Biochemist: The target is ClpS, the ATP-dependent Clp protease adaptor protein, from Bacteroidota: MNTPHIHIYAAVKPEEEHDVDVLTDVQQPWSLIVWNDEVNTFDWVIETLVDVCGHSEEQAEQCALMIHFKGKYAVKNGDYDTLKPMCDAITERGIGATVETVADK

The starting binder is a nanobody: EVQLVESGGGLVQPGGSLRLSCAASGFTFRYSLMSWVRQAPGKGLEWVATINSRSNYIDYVDSVKGRFTISRDNAKKSLYLQMNSLRAEDTAVYYCARNGLIPYSIDYRGQGTLVTVSS

Structure prediction before any mutation:
């Protein structure tokens, strides 16, 4: 009654409420973080963000500047399944990248 | 392959002006973060100014603010330093430099051009 079944995720809740996996709305909980390093150049980072993330040149240049000064930067937000392939593609190019929850920033 | 070639140095009296130029090749200049650095006789390397790819981030060492202006022309792959109100302490070899991804890092530097400010 005033203590509803709080378990909204089907597995956990066995928690079982299931058309409501829609409640797990994962639109924005993850960030693709790109890290600076002593090896990669502005050229390569910018090219990679354009090619892998679909950023405009202007957006990629701004990201690279933030990565430079801040040490890392969230270059894209989204769900894990969208970001993980991008993260893998970036790391295959030799650039440090992670997919983190928004809280882990 | 990466090349940075400075020009425009010379002898100038205190209070005078010079304009330094740097011709870049062998990399995507329009994507670069670029700096001028200088080395006075017997001294270490000193950062002077930095400009980003779109010229919307520009910064200077305090001792040159208001006197020096960094600029770039991406179509000509060129970096510039306009130096006004020159002082004896500005005497140095000036280097065009490309920044690395880590703050204050330089991954390429030219051969330099000498600026002498003297009566």
């Amino acid at each position: 009654m005033n203590t509803p079944h709080i378990h909204i995720y089907a597995a956990v809740k066995p928690e079982e409420e299931h058309d409501v996996d829609v409640l797990t709305d994962v639109q924005q909980p993850w960030s693709l973080i790109v890290w600076n390093d002593e090896v990669n150049t502005f050229d390569w980072v910018i090219e990679t963000l354009v090619d892998v993330c679909g950023h405009s040149e202007e957006q990629a240049e701004q990201c690279a500047l933030m990565i430079h000064f801040k040490g890392k930067y969230a270059v894209k937000n989204g769900d894990y399944d969208t970001l993980k392939p991008m993260c893998d593609a970036i790391t295959e190019r030799g650039i440090g990248a992670t997919v983190e929850t928004v809280a882990d920033k | 392959e990466v090349q940075l070639v400075e020009s425009g140095g010379g002898l100038v009296q205190p209070g005078g002006s010079l304009r330094l130029s740097c011709a870049a090749s062998g990399f995507t200049f329009r994507y670069s973060l670029m700096s001028w650095v200088r080395q006075a006789p017997g001294k270490g390397l000193e950062w002077v100014a930095t400009i980003n790819s779109r010229s919307n981030y520009i910064d200077y060492v305090d001792s040159v603010k208001g006197r020096f202006t960094i600029s770039r022309d991406n179509a000509k792959k060129s970096l510039y330093l306009q130096m006004n109100s020159l002082r004896a302490e500005d005497t140095a070899v000036y280097y065009c430099a490309r920044n690395g991804l880590i703050p204050y890092s330089i991954d390429y530097r030219g051969q330099g051009t000498l600026v002498t400010v003297s009566s």

How does it sit?

Structural biologist: Its three CDR loops cover a mostly helical surface and a neighbouring loop. Numbering runs sequentially along each chain, without an antibody scheme. In CDR1, Arg30 and Tyr31 meet the target's Glu57, while Leu33 rests against its Phe42 and His68. CDR2 follows the target helix bearing Glu61, Leu65 and Phe69. CDR3 lies between the target's His68 and its loop at Asn36 to Asn40. Nothing here has been made or assayed; structures and binding effects alike are computed.

Biochemist: Call the best design at any point the template. True or false: the Tyr31Arg, Ser53Glu mutant binds less tightly than the template.

Structural biologist: True, far less tightly in the prediction. Tyr31 lies against the target's Asp43, Ile46, Glu57 and Glu61, and Ser53 hydrogen-bonds to that Glu61. The mutant has no reliable placement. Losing the ring or putting two acids together could each be responsible.

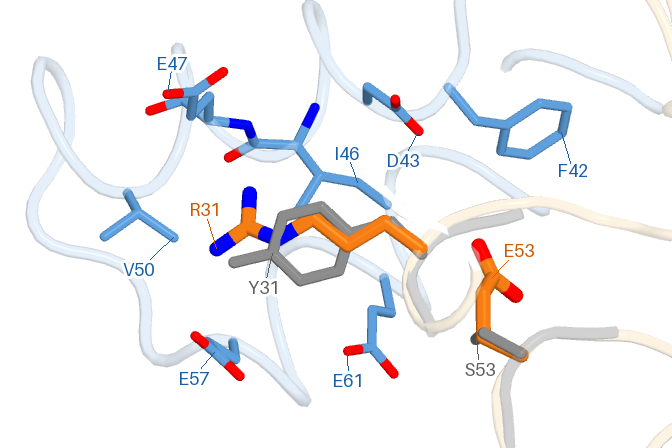
Tyr31Arg and Ser53Glu overlaid on the template's pose near target Asp43, Ile46, Glu57 and Glu61, with old side chains gray, new ones orange and target residues blue. Here and below, any dashes link polar atoms that lie close in one sampled model; only those that persist from model to model count as bonds in the text.

Biochemist: Any binding penalty from Ile102Ala?

Structural biologist: Yes, a predicted penalty. In CDR3, Ile102 covers the target's Asn36, Asp37 and Glu38. Alanine gains backbone hydrogen bonds to target Asp37 and His68 but packs against Glu38 alone, and neighbouring Leu101 trades target Phe42 for Ile67. A methyl group probably covers too little.

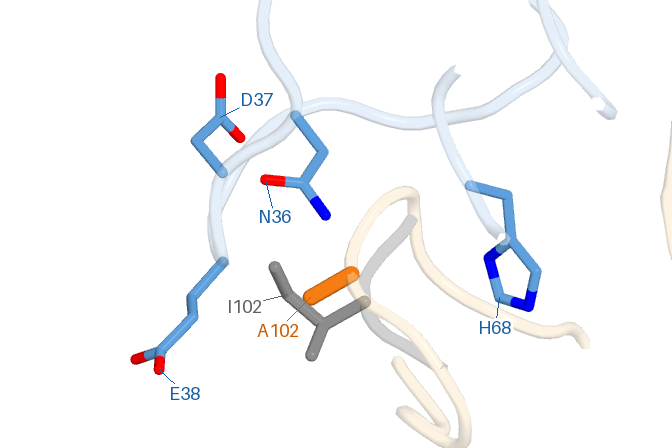
Ile102Ala beside target Asn36, Asp37, Glu38 and His68.

Biochemist: Would Ile102Ser tighten or loosen the grip?

Structural biologist: Loosen it greatly, as modelled. Serine hydrogen-bonds to the target's Glu38 and, backbone to backbone, Asp37, but isoleucine's packing disappears and Leu101 switches partners as before. Polar bonds seem a poor substitute for nonpolar bulk here.

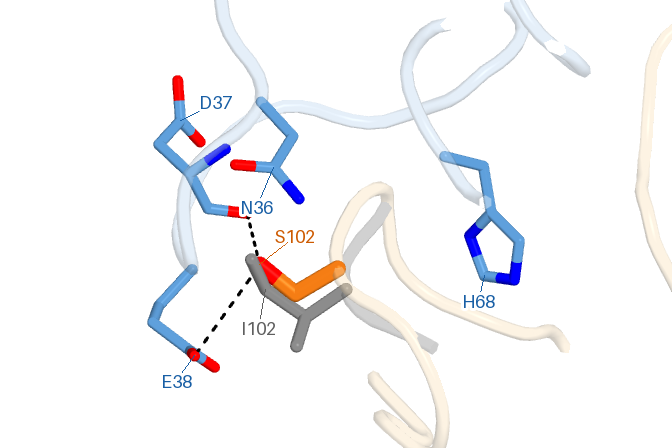
Ile102Ser beside target Asn36, Asp37, Glu38 and His68.

Biochemist: With Tyr31Phe and Arg54Leu, does the nanobody hold on as well as before?

Structural biologist: Yes, about as well in the prediction, so the template stays. Phe31 loses the hydrogen bond to target Glu57 but keeps the ring's packing, adding contact with Glu47 and a backbone bond to Asp43. Leu54 still touches target Glu61, without arginine's salt bridge or its contact with Glu58. Gains and losses may cancel.

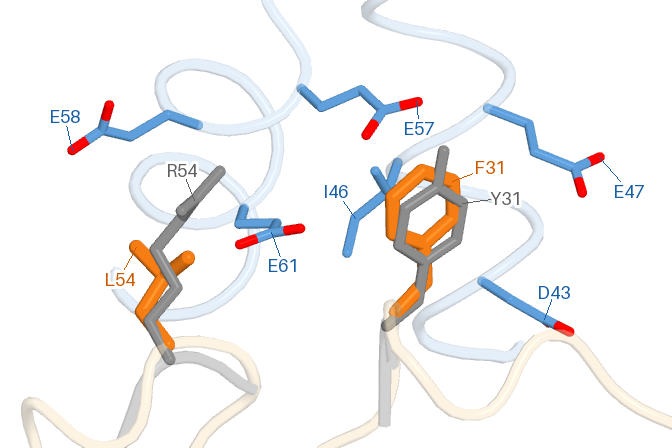
Tyr31Phe and Arg54Leu among target Asp43, Ile46, Glu47, Glu57, Glu58 and Glu61.

Biochemist: After Leu101Arg, does binding go down?

Structural biologist: Yes, predicted binding falls steeply. Leu101 nestles among the target's Asn36, Asn40, Phe42 and Val45, its backbone bonded to His68. No dependable pose emerges with arginine, which is probably too long and too charged for this partly hydrophobic pocket.

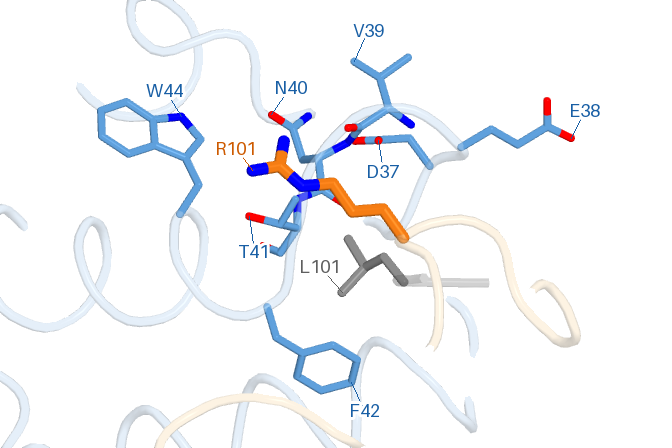
Leu101Arg overlaid on the template's pose near target Asp37, Asn40 and Phe42.

Biochemist: True or false: Ser53Asn with Ile102Tyr binds less tightly than the template.

Structural biologist: True, by a wide computed margin. Larger side chains replace both the serine bonded to target Glu61 and the isoleucine on the target's loop. Either could cause crowding, but the mutant's position is too uncertain to tell.

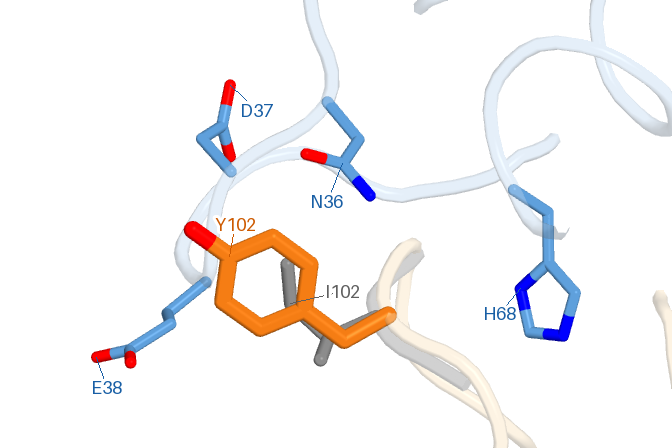
Ile102Tyr with target Asn36, Asp37, Glu38 and His68.

Biochemist: Is there a penalty for Leu101His?

Structural biologist: Yes, a heavy one is predicted, and no convincing complex forms. Histidine's flat, polar ring presumably cannot reproduce leucine's fit against the target's Phe42 and Val45.

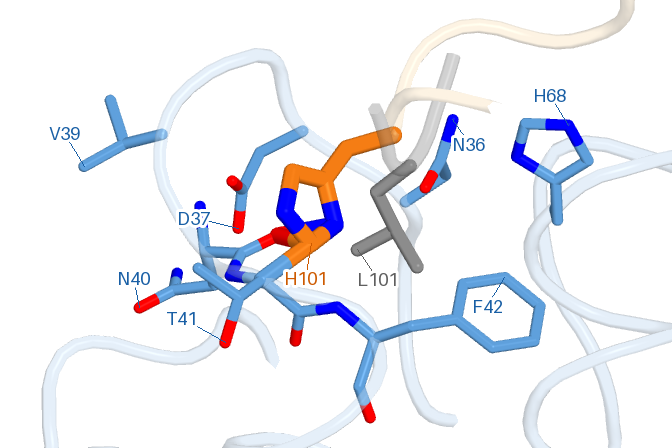
Leu101His with target Asn36, Asn40, Phe42 and His68.

Biochemist: Does Arg30Phe tighten the grip or loosen it?

Structural biologist: It loosens the modelled grip sharply. Arg30 forms a salt bridge with target Glu57, whereas phenylalanine finds no lasting partner. The binder's Ser32 gains a bond to target Asp43, and its Asn52 and Ser53 gain contacts with Glu61, but these apparently cannot replace the charge pair.

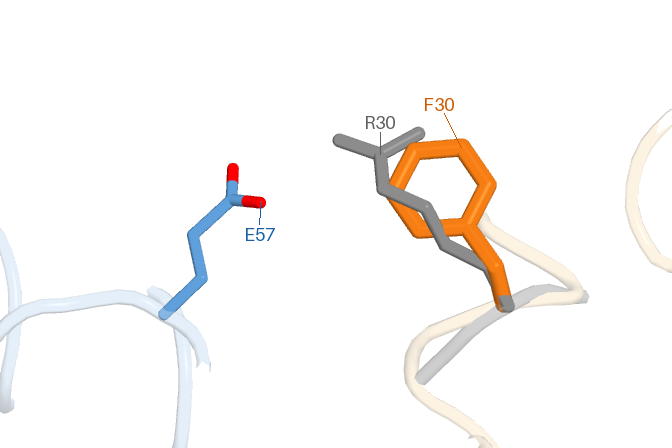
Arg30Phe with target Glu57.

Biochemist: Does the Tyr31Asn, Arg54His mutant still hold on as well?

Structural biologist: No, it is expected to hold far less well. It gives up the ring lying on target Ile46 and the arginine paired with Glu61, and its placement becomes unreliable. This mutant alone cannot divide the blame.

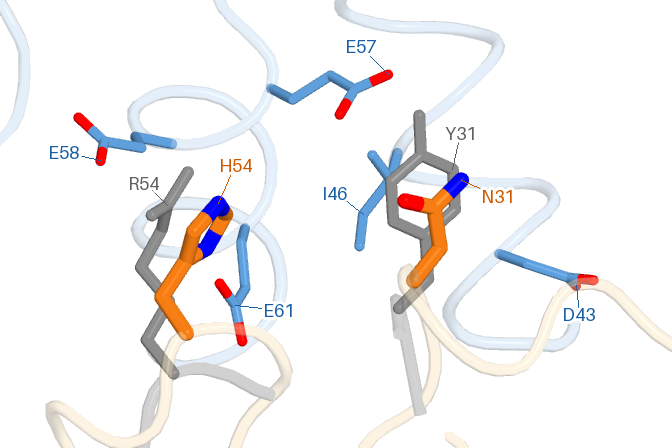
Tyr31Asn and Arg54His with target Asp43, Ile46, Glu57, Glu58 and Glu61.

Biochemist: Does binding drop after Tyr57Met?

Structural biologist: Yes, a large drop is predicted. Tyr57 in CDR2 leans on the target's Leu65 and Phe69, and methionine yields no trustworthy pose. In this template, a flexible chain may be a poor replacement for a broad ring spanning both.

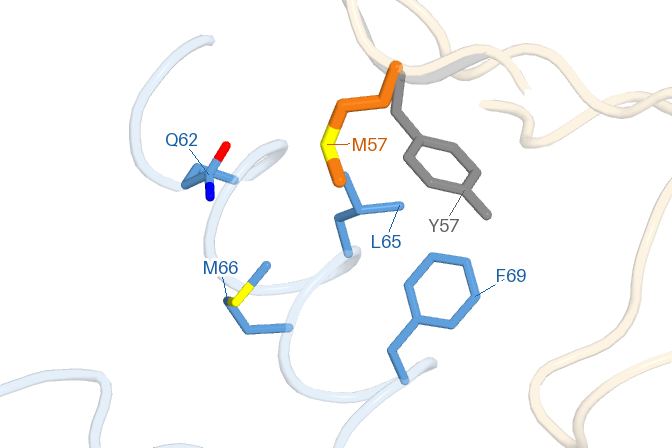
Tyr57Met overlaid on the template's pose near target Gln62, Leu65, Met66 and Phe69.

Biochemist: True or false: Leu101Asp weakens binding relative to the template.

Structural biologist: True, severely so in the prediction, with no settled pose. Aspartate removes leucine's hydrophobic surface from the target's Phe42 and Val45 and would bring negative charge near its Asp37 and Glu38. Both are probably costly.

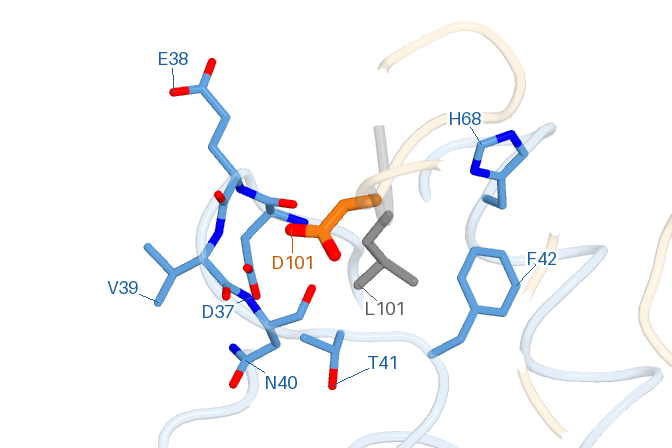
Leu101Asp overlaid on the template's pose near target Asp37, Glu38, Phe42 and His68.

Biochemist: Any penalty from Ser53Gly?

Structural biologist: None; it's a predicted bonus, and this mutant becomes the template. Glycine keeps a hydrogen bond to target Glu61 through its backbone. The binder's Asn52 now bonds to Glu61 too, and its Arg54 to target Gln62. Removing the side chain may let CDR2 settle more snugly against the helix.

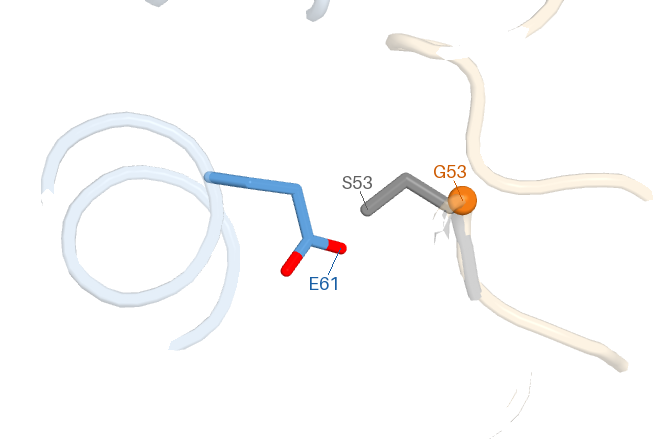
Ser53Gly at target Glu61, with the previous binder overlaid on the new pose.

Biochemist: Would Arg54His by itself tighten or loosen the grip?

Structural biologist: Neither, going by the prediction, so arginine stays. Histidine loses the salt bridge to target Glu61 and the bond to Gln62, but still lies against Glu58 and Glu61 and hydrogen-bonds to the latter. That casts suspicion on Tyr31Asn in the earlier pair, although the template differs.

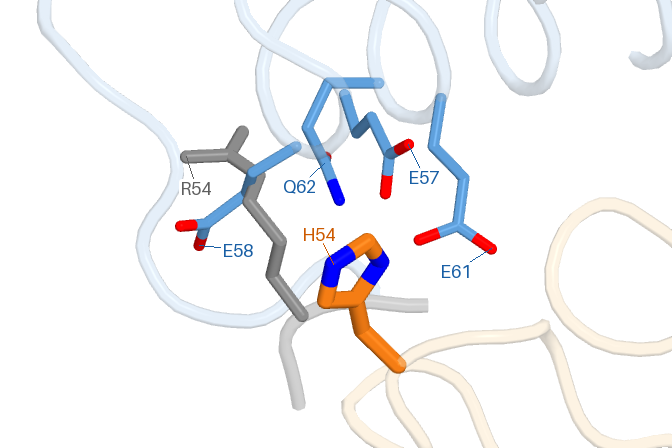
Arg54His beside target Glu57, Glu58, Glu61 and Gln62.

Biochemist: Does the Leu101Ile mutant hold on as well as the template?

Structural biologist: No, its computed hold is weaker. The pose shifts, and isoleucine keeps leucine's partners while adding packing against target Asp37, Ala64 and His68 and a backbone bond to Asn40. The binder's Arg98 gains a salt bridge to target Asp43, and its Asn99 a backbone bond to Phe42. Meanwhile, Asn52 leaves target Leu65 and Arg54 leaves target Gln62. With so much gained, the contacts don't readily explain the decline.

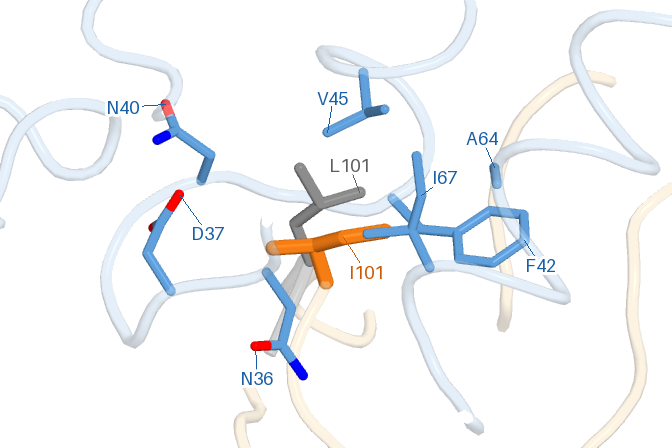
Leu101Ile among target Asn36, Asn40, Phe42, Val45, Ala64 and Ile67, with the previous binder overlaid on the new pose.

Biochemist: With Gly100Lys and Leu101Ile together, does binding go down?

Structural biologist: No, predicted binding goes up instead, and both changes join Ser53Gly in the template. The pose shifts again, with Ile101 in the pocket and Arg98 paired with target Asp43. Lys100 keeps glycine's backbone bond to target His68 and adds a hydrogen bond to the backbone of Glu38. Since isoleucine alone does worse, lysine appears to make the difference, perhaps because its charge suits that acidic loop. Whether it would help beside leucine is unknown.

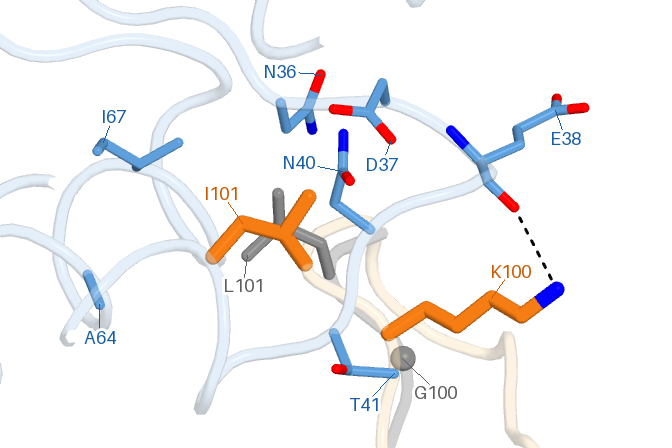
Gly100Lys and Leu101Ile with target Asp37, Glu38, Asn40, Thr41, Ala64 and Ile67.

Biochemist: True or false: the Tyr57Val mutant binds less tightly than this template.

Structural biologist: False; modelled binding is roughly equal, and tyrosine stays. Here Tyr57 rests only on target Phe69, while valine just grazes Leu65 as the pose shifts. The ring may matter less now than in the template used for Tyr57Met, where it spans both residues.

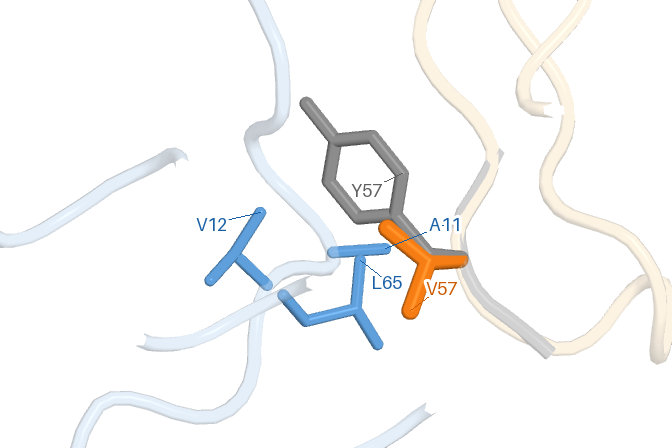
Tyr57Val with target Ala11, Val12 and Leu65, the previous binder overlaid on the new pose.

Biochemist: Does Ser32Ala carry a penalty?

Structural biologist: No, it brings a predicted gain and enters the template. Ser32 in CDR1 only brushes the target's Phe42 and Asp43, whereas alanine sits against Asp43. Shedding a hydroxyl that has no steady target partner may make this spot easier to bury.

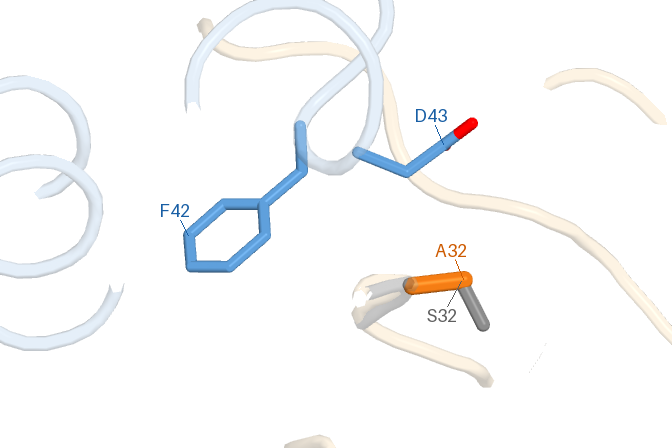
Ser32Ala beside target Phe42 and Asp43.

Biochemist: Would Asn99Glu make the grip tighter or looser?

Structural biologist: Likely neither, as computed, so the template keeps asparagine. Both residues bond to target Phe42 backbone to backbone, which probably makes the side chain secondary at this CDR3 position.

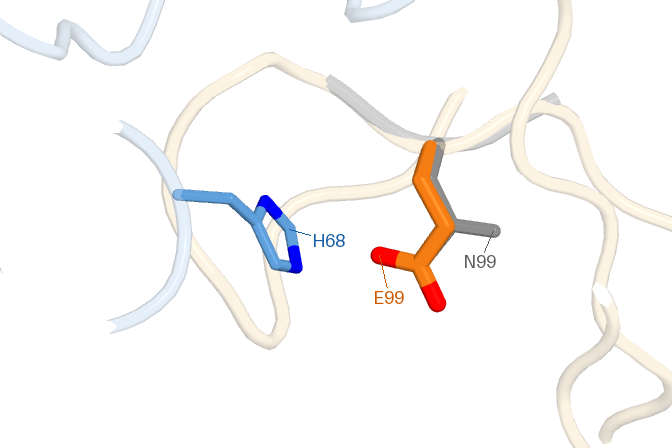
Asn99Glu with target His68.

Biochemist: And with Ser105Ala, does it still hold on as well?

Structural biologist: Yes, about equally in the prediction, and the template is unchanged. Ser105 in CDR3 scarcely reaches target Glu38, and alanine makes no consistent contact. The binder's Lys100 moves its hydrogen bond from the backbone of target Glu38 to that of Val39. Position 105 looks peripheral.

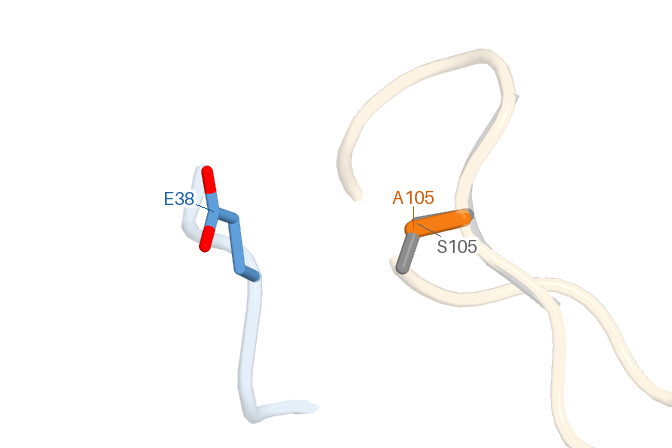
Ser105Ala with target Glu38.

Biochemist: Which design comes out best overall?

Structural biologist: The one carrying Ser32Ala, Ser53Gly, Gly100Lys and Leu101Ile. It has a confidently modelled interface and is predicted to bind far better than the starting nanobody. Its sequence is: EVQLVESGGGLVQPGGSLRLSCAASGFTFRYALMSWVRQAPGKGLEWVATINGRSNYIDYVDSVKGRFTISRDNAKKSLYLQMNSLRAEDTAVYYCARNKIIPYSIDYRGQGTLVTVSS

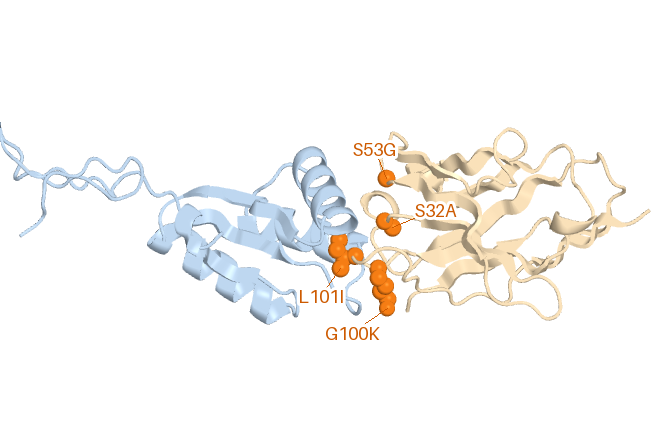
The whole final complex, with the target pale blue, the binder pale orange and side chains that differ from the start as orange spheres.

Biochemist: So what does this target want from a binder?

Structural biologist: The predictions favor a branched, nonpolar side chain at binder position 101, in the pocket lined by the target's Asn36, Asn40, Phe42, Val45 and Ile67. Leucine serves, and isoleucine comes out ahead only with Lys100 reaching the target's acidic loop. Beside it, they favor the bulk of Ile102. In CDR1, they favor Arg30 paired with target Glu57, probably an aromatic ring at 31 over target Ile46, and alanine at 32. In CDR2, they favor glycine at 53, with the loop hydrogen-bonding to target Glu61.

Binder positions 54, 99 and 105 tolerate the changes seen at level binding, while tolerance at 57 may depend on the pose and the replacement. The predictions argue against charged or polar side chains at 101, small ones at 102, and giving up the salt bridge at 30. Extra contacts alone don't ensure better predicted binding, and a change that loses by itself can still belong to a favorable pair.